# Shaping a nanobody to an acidic helical surface

How does a binder grip a surface that mixes greasy side chains with rows of glutamates? It has to cover the nonpolar parts without leaving carboxylates cut off from both water and hydrogen-bond partners. That is the problem at this mostly helical site on a J domain-containing protein from Planctomycetota.

Target sequence: MTMKQDPYELLGIERTFEIDPDLLQKRYVALSAQHHPDKFVDPIEQMDAAEMSSSINTAFQSLKDDELRANVLLELMGGPTKEQDKSLPPTLLMEMMEVREEMEEAVEQKNNDVVQKLRQWAIEEREEYLGMLGQLFAKIGKDQVTEEQGKQIRLHLNSLRYIERMLEQTPEEV

Starting nanobody: QVQLQESGGGLVQAGGSLRLSCAASGNSSVLYTAGWYRQAPGKEREFVAAITPRGRTLYADSVKGRFTISRDNAKNTVYLQMNSLKPEDTAVYYCASKSDLYWGQGTQVTVSS

Structure prediction before any mutation:
């Protein structure tokens, strides 16, 4: 039996892809204050509070970021992890090869206009993947995913990771 | 949003040729990598060919030398020229664009013996 904690249950928010970020923040702050080790004198209680505080922070970080949250939600719904399914669309791989080559050239030549254009392209792609993920999760609701649904969502998440990596590895300006 | 419309499917004898078209429309200022997939009855959808805005191509091994993908960016249209067709090429052919986020409805290709 796995002891993996459901971050939605820990923070007391509904298990959905779309979440209220203000509610998430409020739950995080309230729970962190409630379990702060400084509120306890007994060493065992302080250690238990530190472990709970660490769990609360981990849950918050996993739900705060849209990509991380989608991965958590897919796994909770019985879908494949990245380790279980590493599929990528061939068309994405081809497109990313060209984008990376153009970006490398633009950075070398200090052509900030091209760098910004390519980064804006990637930002728009990210938004589209997140939108499609939101539609897929909303359609499934609270059910477990079918094998086909899980593969489809996993493919989009793997694609999104490729886009995010490009943004992480390139300068914001030159 | 991108809308994709396939055409050009039909029935053809083995050894024959067909040309599929995929016309793209919608509110996009950026050309995207586009491709063709196919799905035979009882099988999973498989990759056939793709082409980037700059014209770089990729083909599945099963179609290399027989199929040619091309594009006309002025018409927002991608083509798949299929020559030397075999019965195993029988499938519904789907056009896909924008990293496989948008798909057409599919066009049936049937290759008779």
């Amino acid at each position: 039996m796995t002891m993996k904690q459901d971050p939605y249950e820990l923070l007391g928010i509904e298990r959905t892809f779309e979440i209220d970020p203000d509610l998430l923040q409020k739950r995080y702050v309230a729970l962190s204050a409630q379990h702060h080790p400084d509120k306890f004198v007994d060493p065992i209680e302080q250690m238990d509070a530190a472990e709970m505080s660490s769990s609360i922070n981990t849950a918050f970080q996993s739900l705060k970021d849209d990509e991380l949250r989608a991965n958590v939600l897919l796994e909770l719904m019985g879908g494949p992890t990245k380790e279980q399914d590493k599929s990528l669309p061939p068309t994405l791989l081809m497109e990313m090869m060209e984008v990376r080559e153009e970006m490398e050239e633009a950075v070398e030549q200090k052509n900030n206009d091209v760098v910004q254009k390519l980064r804006q392209w990637a930002i728009e792609e990210r938004e589209e993947y997140l939108g499609m993920l939101g539609q897929l999760f909303a359609k499934i609701g609270k059910d477990q995913v079918t094998e086909e649904q899980g593969k489809q969502i996993r493919l989009h998440l793997n694609s999104l990771r490729y886009i995010e990596r490009m943004l992480e590895q390139t300068p914001e300006e030159v | 949003q991108v809308q994709l419309q396939e055409s050009g499917g039909g029935l053809v004898q083995a050894g024959g040729s067909l040309r599929l078209s995929c016309a793209a429309s919608g509110n996009s200022s950026v050309l995207y990598t586009a491709g063709w997939y196919r799905q035979a009855p009882g099988k999973e959808r498989e990759f056939v060919a793709a082409i980037t805005p700059r014209g770089r191509t990729l083909y599945a091994d099963s179609v290399k030398g027989r199929f040619t993908i091309s594009r006309d960016n002025a018409k927002n249209t991608v083509y798949l020229q299929m020559n030397s067709l075999k019965p195993e090429d029988t499938a519904v052919y789907y056009c896909a664009s924008k990293s496989d986020l948008y798909w057409g409805q599919g066009t049936q290709v049937t290759v008779s013996s």

All structures and outcomes here are computed, and none has been confirmed by experiment. Residues are numbered sequentially along each chain, not by an antibody scheme. Each variant is built on and compared with the parent, the best design so far.

1. L58V shortens a CDR2 leucine that rests on target Met94. Carrying it, the binder is predicted to bind about as well as the parent, which stays. Val58 still reaches Met94, so the smaller side chain seems sufficient, although binder Glu44 loses its salt bridge to target Lys151.

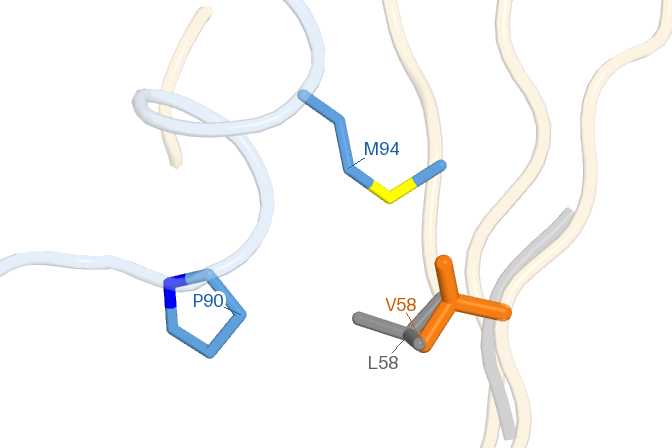
L58V near target Pro90 and Met94, with the old side chain gray, the new one orange and target residues blue. The close-ups each come from a single predicted structure, whose polar contacts are dashed; only those that persist from model to model count as bonds in the text.

2. Y32L, A34G and A50H come together. Tyr32 grazes target Glu95, Trp121 and Glu125, Ala34 grazes Thr91, and Ala50 sits against Met94. Under these substitutions, predicted affinity falls sharply. No reliable pose emerges; histidine may be too bulky beside Met94, but its effect is not isolated.

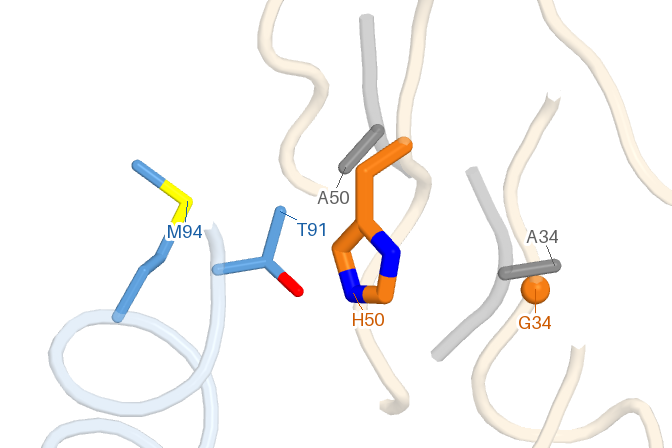
A50H and A34G with target Thr91 and Met94.

3. I51T, R56N and D100F span CDR2 and CDR3. Ile51 brushes target Met94, Arg56 pairs with Glu98 and Glu101, and Asp100 touches Pro89 and hydrogen-bonds to Thr91. For predicted binding, the set is highly detrimental. The binder cannot be placed with confidence, perhaps partly because asparagine cannot replace the salt bridges.

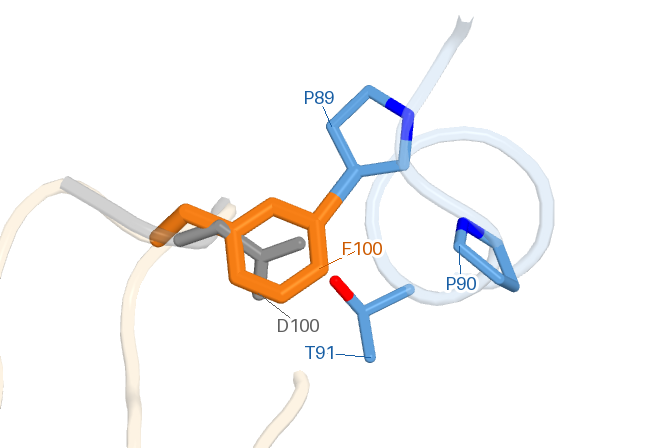
D100F with target Pro89, Pro90 and Thr91.

4. K98A removes a CDR3 lysine that forms salt bridges with target Glu125 and Glu128. Once it is in place, the binder is predicted to bind more tightly, and this variant becomes the parent. Ala98 nestles against target Thr91 and Glu95, its backbone hydrogen-bonding to Thr91 and the Leu92 backbone. Binder Tyr37 gains a hydrogen bond to Thr91 as Asp100 loses one. The closer fit apparently outweighs the lost charge pairs.

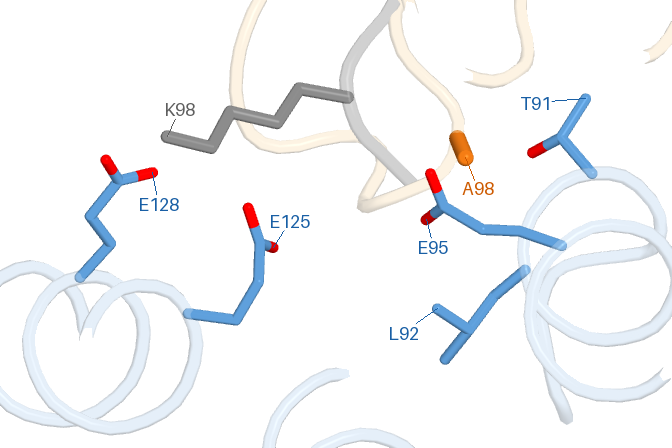
K98A with target Thr91, Leu92, Glu95, Glu125 and Glu128.

5. G35F, T52I and R54Y introduce greasier side chains. Gly35 skims target Thr91, Thr52 touches Met94 and hydrogen-bonds to Glu98, and Arg54 pairs with that same glutamate. The change badly hurts predicted binding. Without a dependable pose, lost partners for Glu98 and crowding near Thr91 are both possible causes.

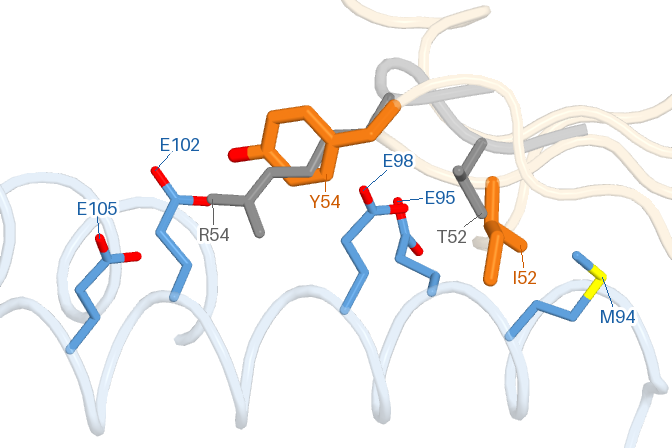
R54Y and T52I laid onto the parent's pose, with target Met94, Glu98 and Glu102.

6. A50N, R54K and L58V alter two contacts with target Met94 and the arginine paired with Glu98. With all three, the binder is predicted to be severely impaired, and its placement is uncertain. L58V was tolerated earlier, so suspicion falls on the others, perhaps the polar asparagine facing methionine.

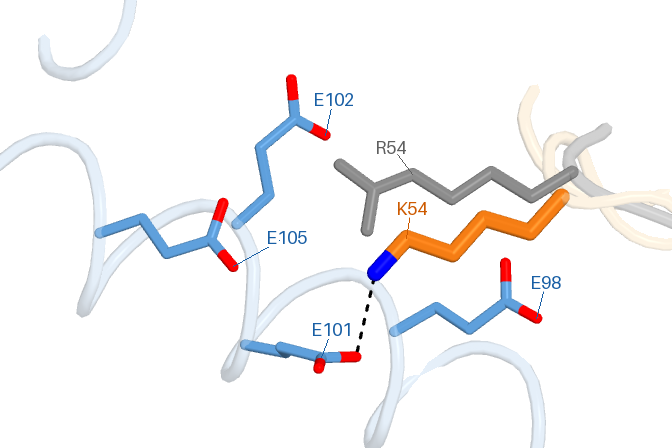
R54K with target Glu98, Glu101, Glu102 and Glu105.

7. P53L replaces a CDR2 proline that only brushes target Glu98. Under this substitution, computed affinity goes down. Leu53 finds no lasting contact, and so little is lost that the contacts hardly explain the result. Proline may help hold the loop in shape.

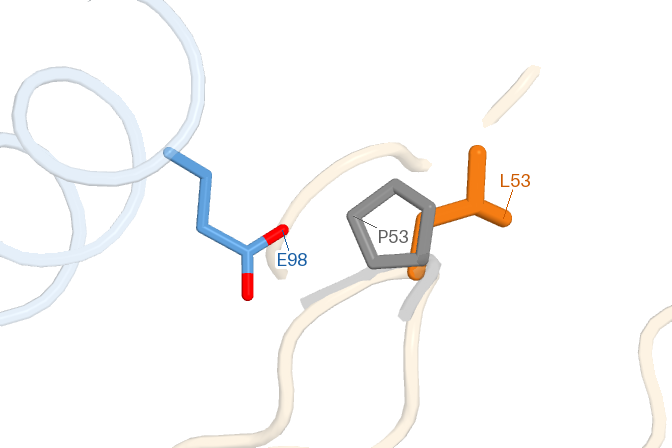
P53L beside target Glu98.

8. T33L, P53E and Y102F involve all three loops. Thr33 leans on target Glu95, Pro53 lies near Glu98, and Tyr102 hydrogen-bonds to Glu128. For binding, the combination is predicted to be very harmful, and no trustworthy complex results. Removing two hydroxyls and adding an acid plausibly suits these glutamates poorly.

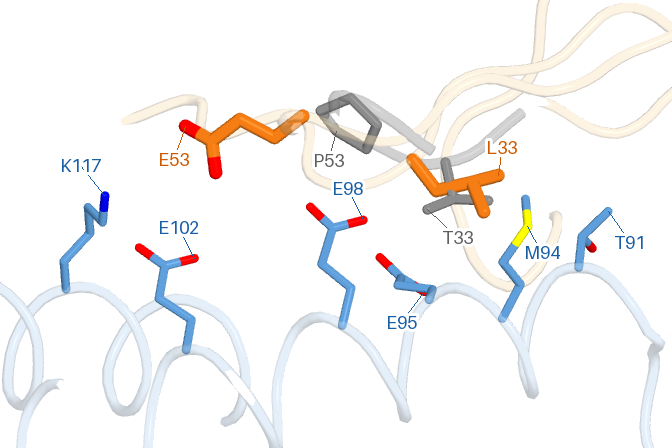
T33L and P53E with target Thr91, Glu95 and Glu98.

9. V30G, Y32R and S99N alter CDR1 and CDR3. Val30 has no persistent contact, Tyr32 rests on target Glu95, and Ser99 meets Tyr129 through packing and a backbone hydrogen bond. Once these are made, modelled binding tightens, and all three are carried forward. Arg32 lies against target Trp121 and forms salt bridges with Glu95 and Glu102. Asn99 keeps the Tyr129 contacts and adds hydrogen bonds to target Glu125 and Glu128, while Gly30 stays unengaged. The new glutamate partners probably help, though the credit cannot be divided.

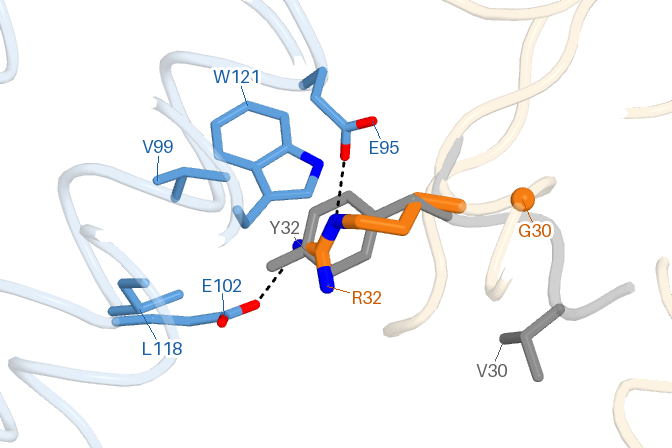
Y32R and V30G with target Glu95, Glu102 and Trp121.

10. T33R, D100E and L101G are combined. Thr33 now hydrogen-bonds to target Glu95, Asp100 touches Pro89, and Leu101 nestles among Glu128, Tyr129, Met132 and His156. The change is expected to hurt binding greatly, and leaves no credible pose. Glycine would give up the leucine's packing, and arginine may not fit despite its complementary charge.

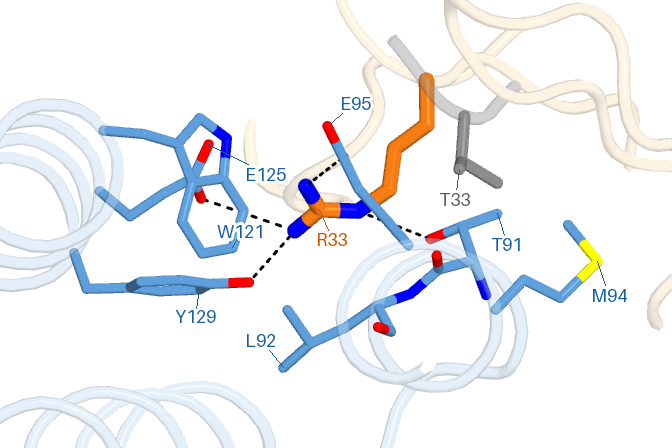
T33R with target Thr91, Glu95 and Trp121.

11. R56K, A98G and L101R affect, respectively, the salt bridge to target Glu101, the close fit at Thr91 and Leu92, and the packing around Met132. Carrying them, the binder is predicted to be far weaker than the parent. The pose shifts, and Gly98 loses the backbone hydrogen bonds. Lys56 keeps its salt bridge and Arg101 gains one to target Glu125, suggesting that charge pairing cannot make up for the lost fit.

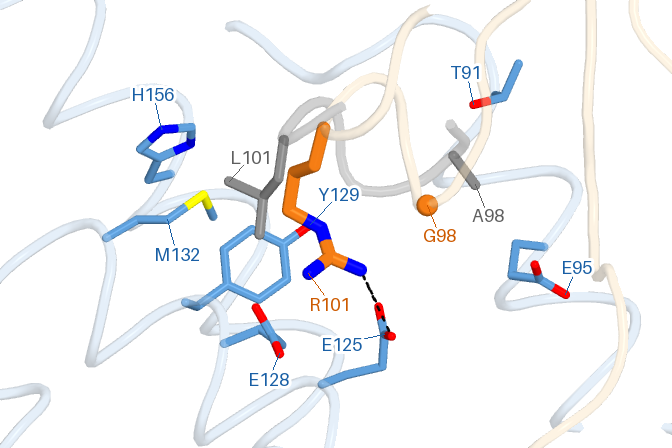
L101R and A98G with target Thr91, Glu125, Tyr129 and Met132.

12. T33A, R54K and D100E are tried together. Thr33 bonds to target Glu95, Arg54 lies along Glu98 and Glu102 and pairs with Glu105, and Asp100 touches Pro89. Under these substitutions, predicted affinity holds roughly steady, and the parent stays. The Glu105 salt bridge and binder Ala98's backbone bonds disappear. Ala33 and Lys54 retain backbone hydrogen bonds to target Glu95 and Glu98, which may explain the tolerance.

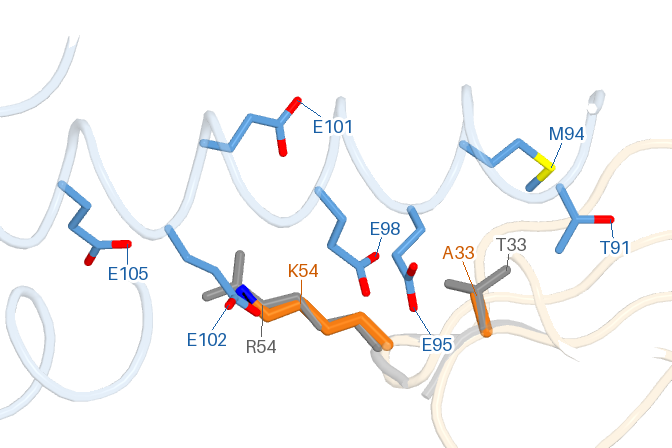
R54K and T33A with target Glu95, Glu98 and Glu105.

13. R32S, G35D and L58N replace the arginine paired with target Glu95 and Glu102, the glycine near Thr91 and the leucine on Met94. For modelled binding, this is strongly detrimental, with no convincing pose. Losing a positive charge while adding a negative one probably works against so acidic a surface.

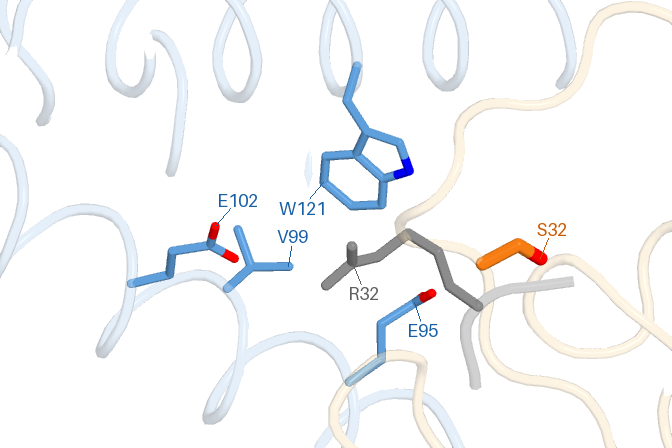
R32S with target Glu95, Val99, Glu102 and Trp121.

14. A50V enlarges the alanine against target Met94. Once it is introduced, the binder is expected to bind much as before, so the parent is retained. Val50 also reaches target Thr91, but binder Thr33 loses its contact there. The packing seems merely redistributed.

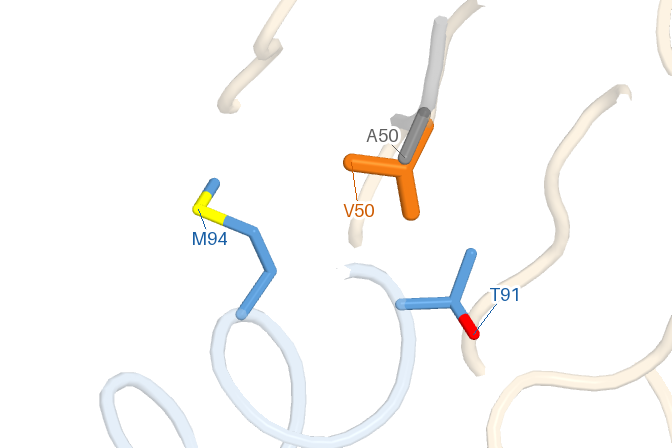
A50V with target Thr91 and Met94.

15. S28I, L58K and D100L replace a serine with no stable contact, the leucine on target Met94 and the aspartate on Pro89. The change helps predicted binding, and this variant becomes the parent. Lys58 and Leu100 keep those partners, and Ile28 stays free. Binder Gly30 gains a backbone hydrogen bond to target Trp121, and Arg32 now touches target Val99. A more positive binder and a nonpolar neighbor for Pro89 may both contribute.

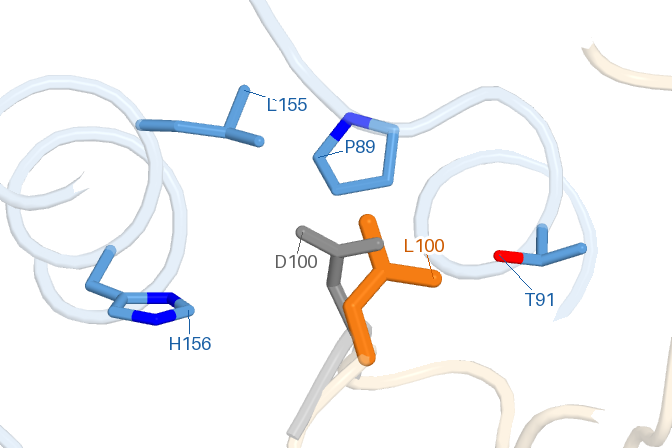
D100L with target Pro89, Thr91, Leu155 and His156.

16. G30R, G35F and Y102W add bulk. Gly30 bonds to target Trp121, Gly35 skims Thr91, and Tyr102 hydrogen-bonds to Glu128. Carrying these, the binder is greatly impaired in computed binding. Arg30 pairs with target Glu124, Glu125 and Glu128, but Trp102 loses the tyrosine's bond. Phe35 presses on target Thr91, which loses its bond to binder Tyr37. The disturbed fit apparently costs more than the salt bridges return.

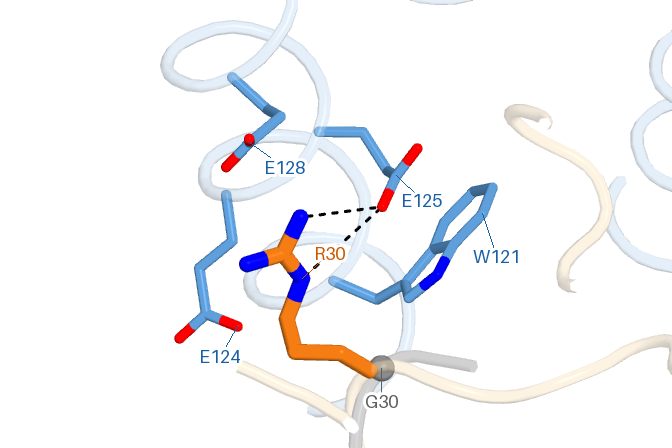
G30R with target Trp121, Glu124, Glu125 and Glu128.

17. I51L, R54K and R56K swap an isoleucine grazing target Met94 and the arginines paired with Glu105 and Glu101. Under them, predicted affinity hardly moves, and the parent stays. Lys56 preserves the Glu101 salt bridge, while Lys54 loses Glu105 but keeps its backbone bond to Glu98. The Glu105 pairing again looks dispensable.

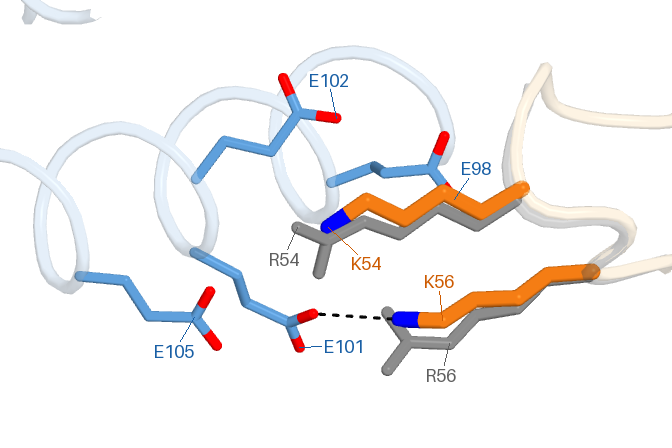
R54K and R56K with target Glu98, Glu101, Glu102 and Glu105.

18. T52P, A98V and Y102F replace residues hydrogen-bonded to target Glu98, to Thr91 and Leu92, and to Glu128. For predicted binding, the trio is very damaging, and the pose is unresolved. Two missing hydroxyls and a branched residue in a snug spot are all plausible causes.

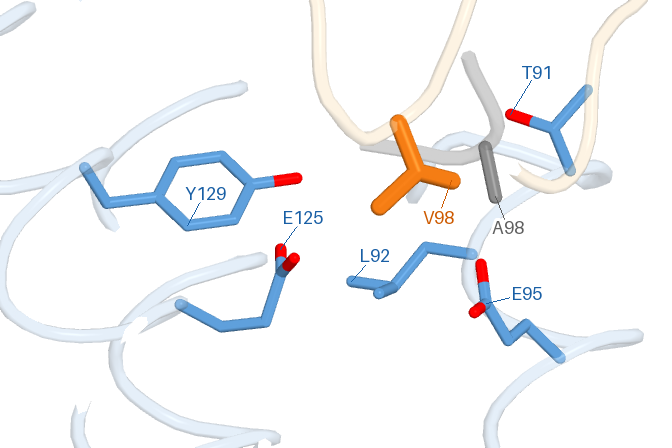
A98V with target Thr91, Leu92 and Glu95.

The best design is variant 15, which carries S28I, V30G, Y32R, L58K, K98A, S99N and D100L. It is predicted to bind far better than the starting nanobody, with a confidently modelled interface.

Final sequence: QVQLQESGGGLVQAGGSLRLSCAASGNISGLRTAGWYRQAPGKEREFVAAITPRGRTKYADSVKGRFTISRDNAKNTVYLQMNSLKPEDTAVYYCASANLLYWGQGTQVTVSS

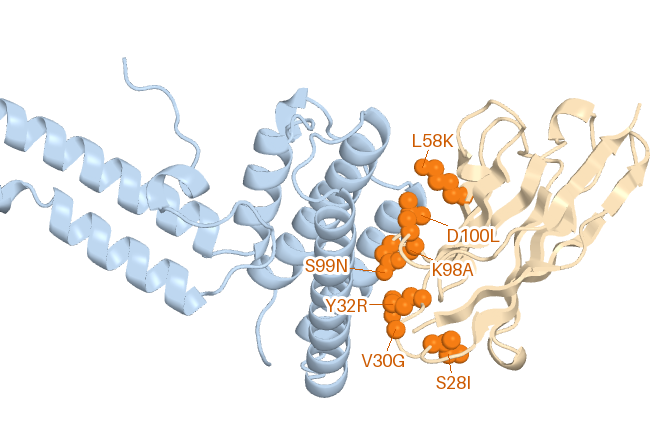
The final complex, with the target pale blue, the binder pale orange and side chains that differ from the start as orange spheres.

The predictions favor a binder that fits closely around target Thr91 and supplies partners for the surrounding glutamates. The clearest preference is alanine at binder position 98, the only gain traced to a single substitution, supported by framework Tyr37 and Phe47. Binder Arg32, Thr52, Asn99 and Tyr102 meet the acids with positive charge or hydrogen bonds, and either arginine or lysine serves at 54 and 56. For packing, the predictions favor leucines at binder 100 and 101, facing target Pro89 and the Tyr129 and Met132 patch, and alanine or valine at 50 against target Met94. Binder position 58 accepts leucine, valine or lysine.

They also favor keeping binder Pro53 and avoiding bulk or acid at Gly35, extra negative charge, and the loss of hydroxyls at 52 and 102. Apart from the proline, those cautions rest on combined substitutions. Even on this acidic surface, extra salt bridges are not predicted to rescue a poorer fit.